# Reshaping a nanobody against a phosphotransferase IIB component

The target is a putative cellobiose-specific phosphotransferase enzyme IIB component from the Terrabacteria group, possibly a single domain of it.

Target sequence: MKKITLLCAAGMSTSMLVKAMQKAAADENFECEIAAFPTSEAKEKAAGSDVILLGPQVRFQKGKIAELLPGIPVEAIDMRMYGRMDGAGVLKFAREKMNA

Starting nanobody, numbered sequentially along the chain: QVKLEESGGGLVQAGRSLRLSCAASEHNDSIALMGWFRQAPGKERESVAVILVRIDITSYADSVKGRFTISRDNAKKTLYLQMNSLKPEDTAVYYCAAMYEDEDEDDSWGQGTQVTVSS

Folding the sequences together gives this model.
């Protein structure tokens, strides 16, 4: 089972994006765990992830997050996908980054 | 990259309000996000409030929801942060930033404006 972790400054938009990604995963029969947490919880909550995705408000912390969790791909979510709650698009992006 | 200049910081009593301004040097259609960030002494920089510019969606840190409002005036090329009900823990240097659609383009940051909230 793959684990996808989103890191954000907490907000309503992130919960809706997670739900949209979960729906897309179900529609594709892709078994994964998808959850979002504040960046302050990254070391604890994102440990063991197959990919870490950063919301736009926290993308400036990409280097720090990569240092805290070495070996896990850390990528910023495309701002247009984030703003549109494009769960299928973000899931596709996450799956591509896991395999890279 | 645009040049960003913050203003409006200062010393203020808890419970009072301040309005921060961030003037952009030029209009730039490549900007995808503008926002306010802050860094308190001995702490890491954190997001406060952002606008996804093209679709005008705002997002706020939980610690400031209901108290702070981000807005912009495109004609004046200015981003604002209205800070109400200020608390001592809001004390920080506040930075304005612009982030571009092209991820290879470096983010633009202002020099910061100090906000100090006394009890």
């Amino acid at each position: 089972m793959k684990k996808i972790t989103l890191l954000c400054a907490a907000g309503m938009s992130t919960s809706m994006l997670v739900k949209a990604m979960q729906k897309a995963a179900a529609d594709e029969n892709f078994e994964c765990e998808i959850a979002a947490f504040p960046t302050s919880e990254a070391k604890e909550k994102a440990a063991g992830s197959d990919v870490i995705l950063l919301g736009p408000q926290v993308r400036f912390q990409k280097g720090k997050i990569a240092e805290l969790l070495p070996g896990i791909p850390v990528e910023a979510i495309d701002m247009r996908m984030y703003g549109r709650m494009d769960g299928a698009g973000v899931l596709k992006f996450a799956r591509e980054k896991m395999n890279a | 990259q645009v040049k960003l200049e913050e203003s409006g910081g200062g010393l203020v009593q808890a419970g009072r309000s301040l309005r921060l301004s961030c003037a952009a040097s030029e209009h730039n259609d490549s900007i995808a996000l503008m926002g306010w960030f802050r860094q308190a002494p001995g702490k890491e920089r954190e997001s406060v409030a952002v606008i996804l510019v093209r679709i005008d969606i705002t997002s706020y840190a939980d610690s400031v929801k209901g108290r702070f409002t981000i807005s912009r005036d495109n004609a004046k090329k200015t981003l604002y942060l209205q800070m109400n009900s200020l608390k001592p823990e809001d004390t920080a240097v506040y930075y304005c930033a612009a982030m571009y659609e092209d991820e290879d383009e470096d983010d633009s940051w202002g020099q910061g404006t100090q906000v100090t909230v006394s009890s």

Every structure here is computed, and every statement about binding is a prediction with no measurement behind it.

## CDR1 and CDR2 near target P56 and Q57

What's the binding verdict on S59H, which replaces a binder CDR2 serine that hydrogen-bonds to target Q57? Unfavorable: predicted binding is weaker, and the starting design remains the incumbent. The variant finds no reliable placement on the target. A histidine ring may be too bulky for a spot that suits a short hydroxyl side chain.

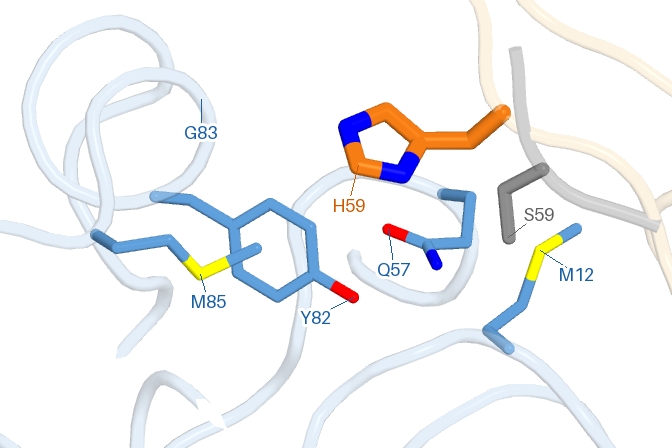
S59H near target M12, Q57 and Y82, with the old side chain in gray, the new one in orange and target residues in blue. Each close-up shows one of several predicted models, with close polar atoms joined by dashes; a bond that most other predictions lack is treated as absent in the text.

Should we expect N28D, at a CDR1 position with no lasting target contact, to leave binding intact or change it? It leaves predicted binding about the same, and the incumbent stays. The aspartate makes no lasting contact either, so its charge probably has little to act on.

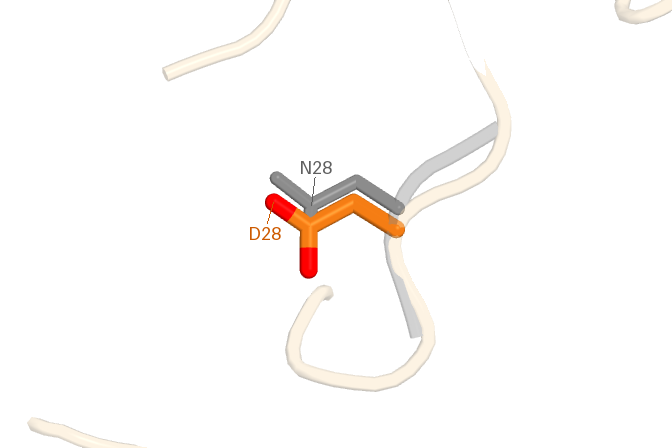
N28D, with no target residue close enough to draw.

Would L33F strengthen the grip, given that this CDR1 leucine rests against target P56 and M79? No, the modelled grip weakens, and the mutation is dropped. The complex becomes uncertain. Phenylalanine is still hydrophobic, but its broad, rigid ring may not fit where the leucine does.

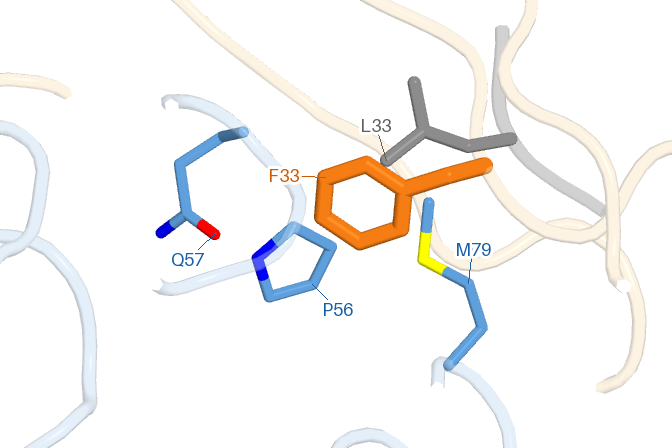
L33F beside target P56, Q57 and M79.

## CDR3 and target R59

What is the verdict on Y100N, where the binder's tyrosine hydrogen-bonds to target R59 through its backbone? Indifferent: predicted binding hardly changes, so the incumbent keeps its tyrosine. Asparagine preserves the bond, as one might expect when the main chain supplies it. Elsewhere, binder S59 gains contact with target M12, while binder M99 loses contact with target R59.

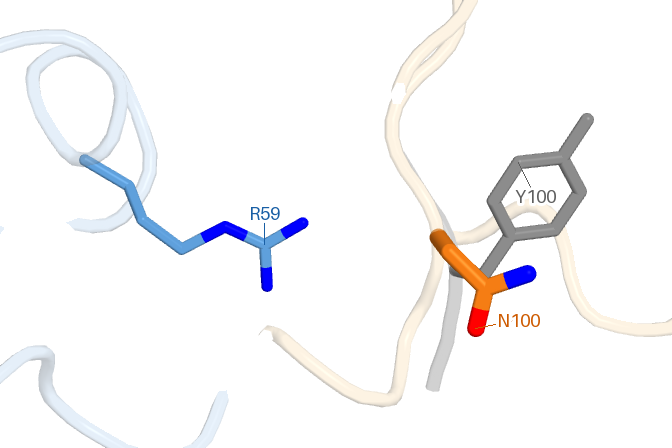
Y100N next to target R59.

Binder E103 only grazes target R59 and A76, so should we expect E103L to change binding? Yes, for the worse in the prediction, and the incumbent stands. No dependable binding arrangement emerges. A greasy side chain may be poorly suited to this spot beside an arginine, though such faint contacts explain little.

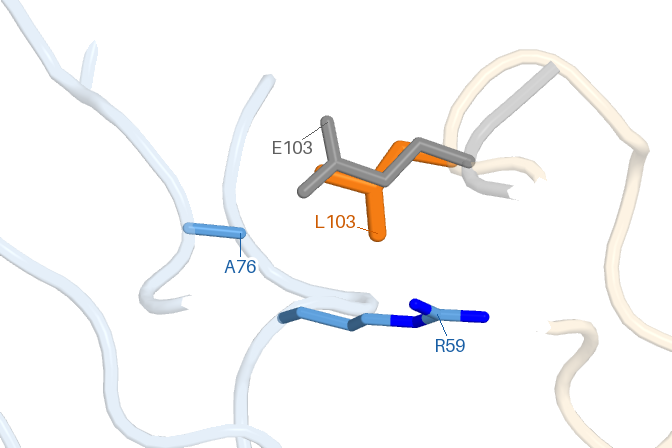
E103L near target R59 and A76.

Would M99W tighten the hold of a CDR3 position that lies against target R59 and M79? No, the computed hold is weaker, and methionine stays. The tryptophan variant cannot be placed with confidence. Methionine can bend to fit between its neighbors, whereas a rigid double ring probably needs more room.

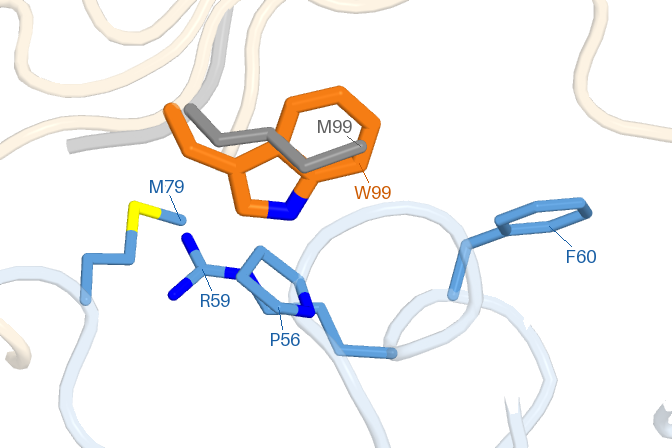
M99W laid onto the earlier design's pose, among target P56, R59, F60 and M79.

## CDR1 and CDR2 along target M79, Y82 and G83

How does L33Y fare, with tyrosine replacing the binder leucine that meets target P56 and M79? Unfavorably: binding is predicted to weaken, and the mutation is discarded. As with phenylalanine, the binder's position is left in doubt. The two results suggest that this patch accommodates aromatic rings poorly, with or without a hydroxyl.

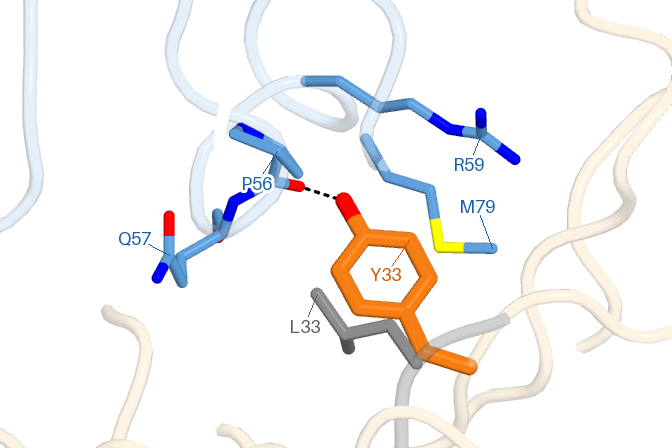
L33Y beside target P56, Q57, R59 and M79.

Should we expect L52I to preserve binding, when this CDR2 leucine nestles against target P56 and Y82? No, predicted binding worsens, and leucine is retained. The model offers no trustworthy complex. Isoleucine is the same size but branches closer to the backbone, so shape probably matters here as well as hydrophobicity.

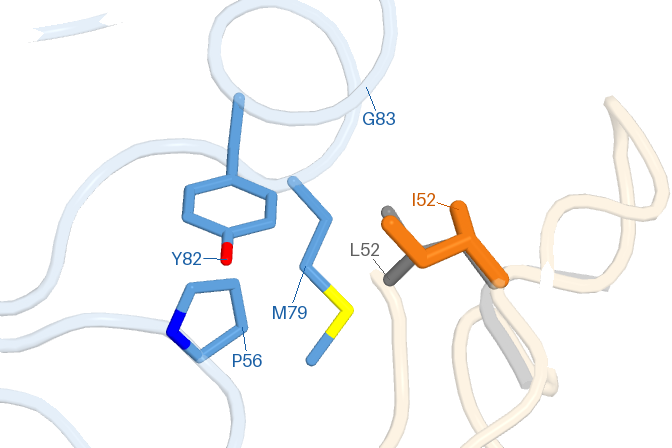
L52I among target P56, M79, Y82 and G83.

Would L33R, I57N and Y100D together strengthen the grip? In the incumbent, L33 meets target P56 and M79, I57 leans on target G83, and the Y100 backbone bonds to target R59. The predicted grip weakens, and none of these mutations is kept. The binder has no well-defined position. Putting arginine against a nonpolar patch is a plausible cost, but this trial cannot separate the mutations.

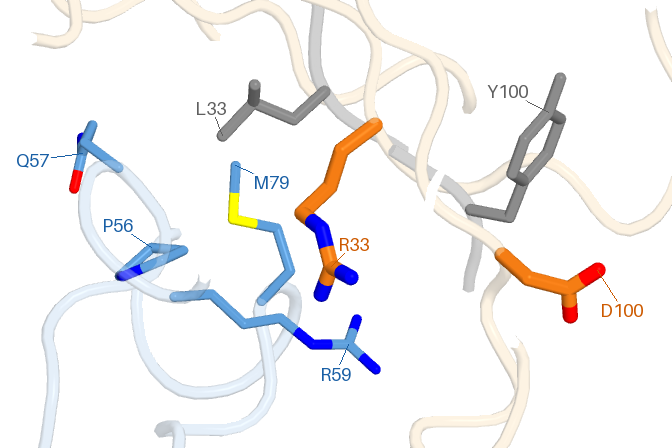
L33R and Y100D near target P56, Q57, R59 and M79.

What's the verdict on S30R, at a CDR1 serine with no persistent target contact? Indifferent: computed binding is much the same, and the incumbent is unchanged. The arginine finds no regular partner either. Binder S59 picks up target M12, and binder D62 forms a main-chain hydrogen bond with target A10, but these additions bring no clear predicted benefit.

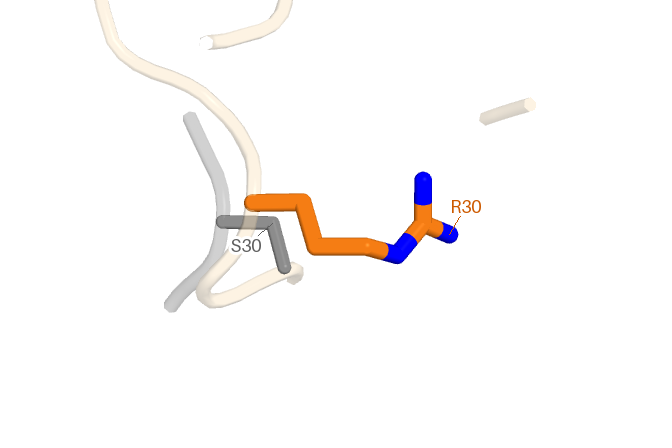
S30R, with no target residue within drawing range.

Should we expect I57E to alter binding, as it replaces the CDR2 isoleucine lying against target G83? Yes, the prediction is for weaker binding, so the mutation is set aside. The variant has no convincing docked arrangement. Glycine offers no side chain to pair with a carboxylate, so negative charge may be unwelcome here.

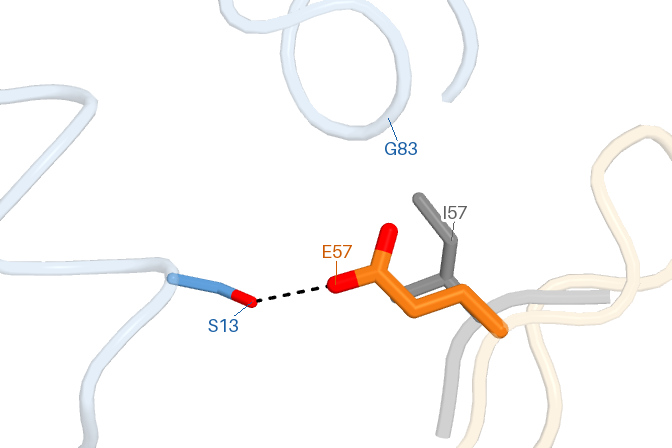
I57E near target S13 and G83.

Would I57T, replacing that same isoleucine against target G83, strengthen the grip? Yes, predicted binding strengthens, and this variant becomes the incumbent. Threonine itself keeps no regular target contact, but binder S59 now touches target M12 and binder K65 reaches target G11. A smaller, uncharged residue may let the binder settle toward that target loop without the cost suspected for glutamate.

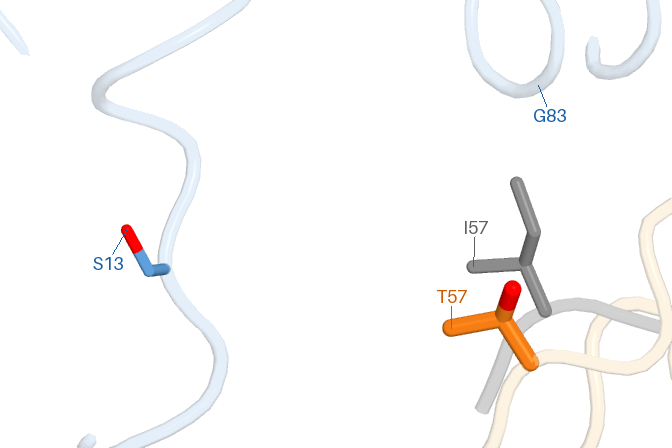
I57T near target S13 and G83.

## The binder loops around target R59 and M79

What is the verdict on E103P, at the CDR3 glutamate that lightly brushes target R59 and A76? Unfavorable: modelled binding is weaker than the incumbent's, and the I57T design stays. The variant's placement is unreliable. Proline removes a charge and restricts the backbone, but the slight original contacts do not reveal whether either effect is responsible.

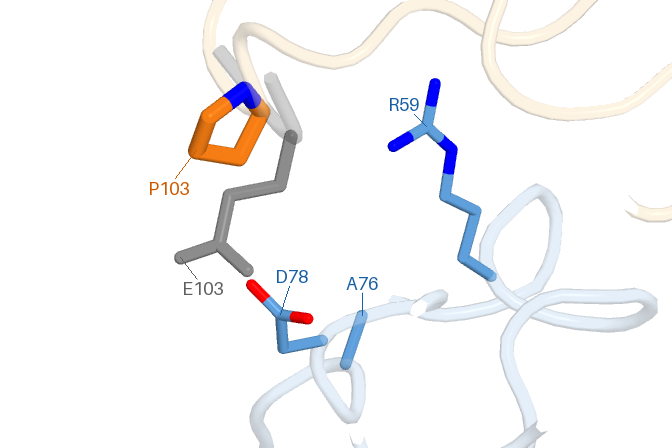
E103P near target R59, A76 and D78.

Should we expect A32G to leave binding intact, given that this CDR1 alanine sits against target M79? It changes predicted binding greatly for the better, and the new incumbent carries both A32G and I57T. Glycine only skims target M79, and binder M99 loses its contact with that residue, while binder V50 gains one with target M12. Removing a methyl group and freeing the backbone may let the binder seat differently, although the contacts alone do not account for so large a gain.

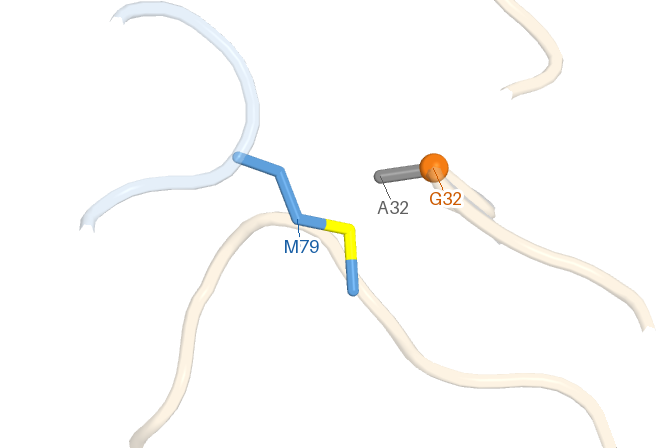
A32G next to target M79.

Would V53T, T57K and E103P together give a firmer grip? The incumbent's V53 and T57, both in CDR2, have no sustained target contact, and its E103 just grazes target R59 and A76. The predicted grip is firmer, and all three mutations pass into the new incumbent. Binder T53 still has no regular partner, K57 lightly touches target M85, and P103 brushes target R59.

These faint contacts do not explain the gain, and no single mutation can take the credit. E103P lowered predicted binding when tried alone on an earlier design, so either its effect depends on context or its companions outweigh it.

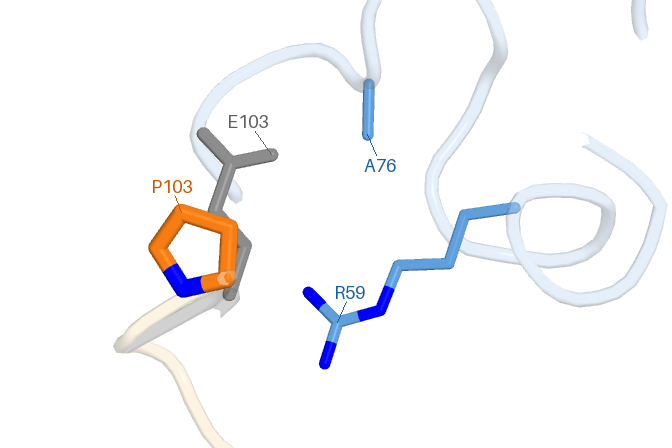
E103P near target R59 and A76.

What's the verdict on L33S, which shortens the binder leucine lying across target P56 and M79? Strongly unfavorable: predicted binding is far weaker, and the incumbent holds. Serine keeps contact with M79 but loses P56. Binder V50, D62 and K65 also lose contacts with target M12, A10 and G11, respectively. Taken with the aromatic variants, this suggests that leucine fills the space closely and helps position the wider interface.

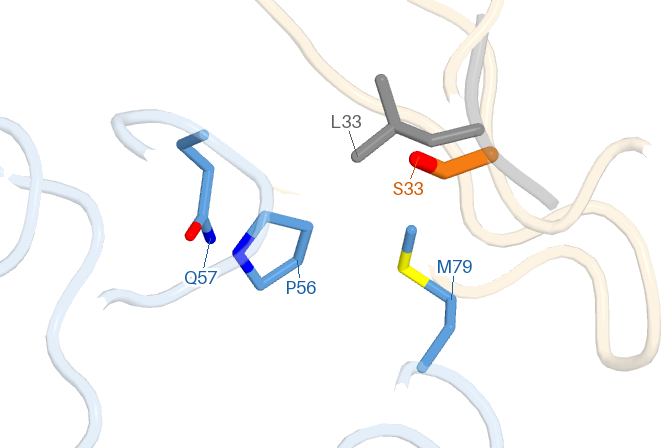
L33S beside target P56, Q57 and M79.

Should we expect L33R, L52V and Y100F together to change binding? The incumbent's L33 contacts target P56 and M79, its L52 rests on target Y82, and its Y100 backbone bonds to target R59. Predicted binding changes greatly for the worse, and the set is rejected. No credible complex is obtained. Both leucines have proved sensitive to other substitutions, which makes them likely suspects, but the individual effects remain unresolved.

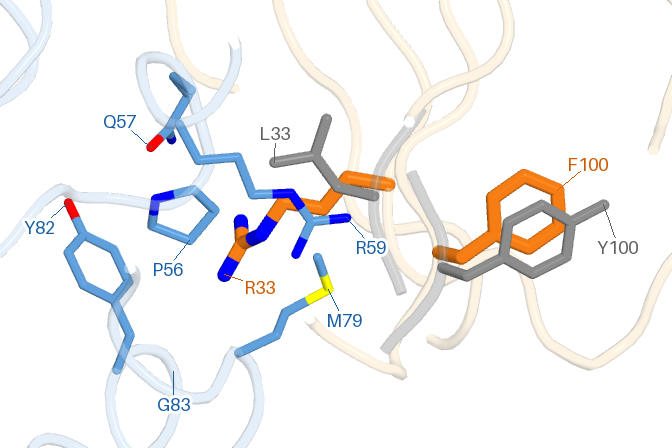
L33R and Y100F near target P56, Q57, R59, M79, Y82 and G83.

## The interface as a whole

The best design overall carries A32G, V53T, I57K and E103P relative to the start. It is predicted to bind far better, with a confidently modelled interface.

Final nanobody: QVKLEESGGGLVQAGRSLRLSCAASEHNDSIGLMGWFRQAPGKERESVAVILTRIDKTSYADSVKGRFTISRDNAKKTLYLQMNSLKPEDTAVYYCAAMYEDPDEDDSWGQGTQVTVSS

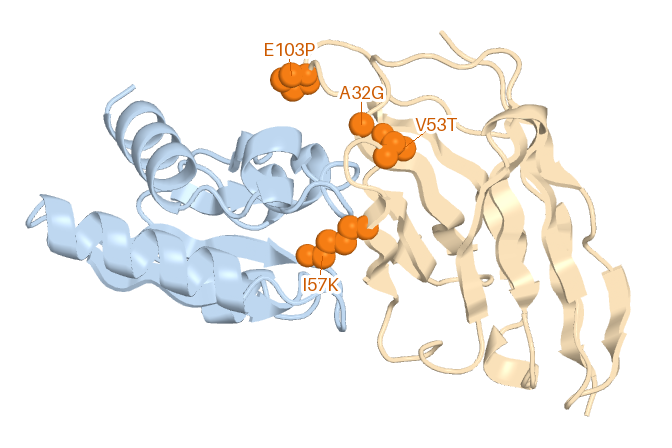
The final complex, with the target in pale blue, the binder in pale orange and side chains that differ from the start as orange spheres.

What does this target want from a binder? The predictions favor closely fitted nonpolar side chains at the center: binder L33 on target P56 and M79, L52 on target Y82, and flexible M99 along target R59. Binder V50 meets target M12 and Q57, and I55 covers target G83. Framework residues F37, R45 and W109 surround target F60, though no trial varies them.

Polar contacts complete the modelled interface. The acidic binder residues E44, E101 and D107 form salt bridges with target K64, R80 and R59, respectively, although binder R54 also brings a like charge close to target R80. Binder S47 hydrogen-bonds to the backbone of target Q57, while binder D62 and K65 bond to the main chain of the target's A10–G11 loop. Binder position 100 holds target R59 through its backbone and accepts asparagine as well as tyrosine.

The predictions also favor glycine at binder position 32, a small serine at 59 beside target M12, and threonine or, within the final combination, lysine at 57. They argue against aromatic rings or serine at binder position 33, isoleucine at 52, glutamate at 57, histidine at 59 and tryptophan at 99. At 103, leucine is disfavored, and proline is supported only in the company of the other final mutations.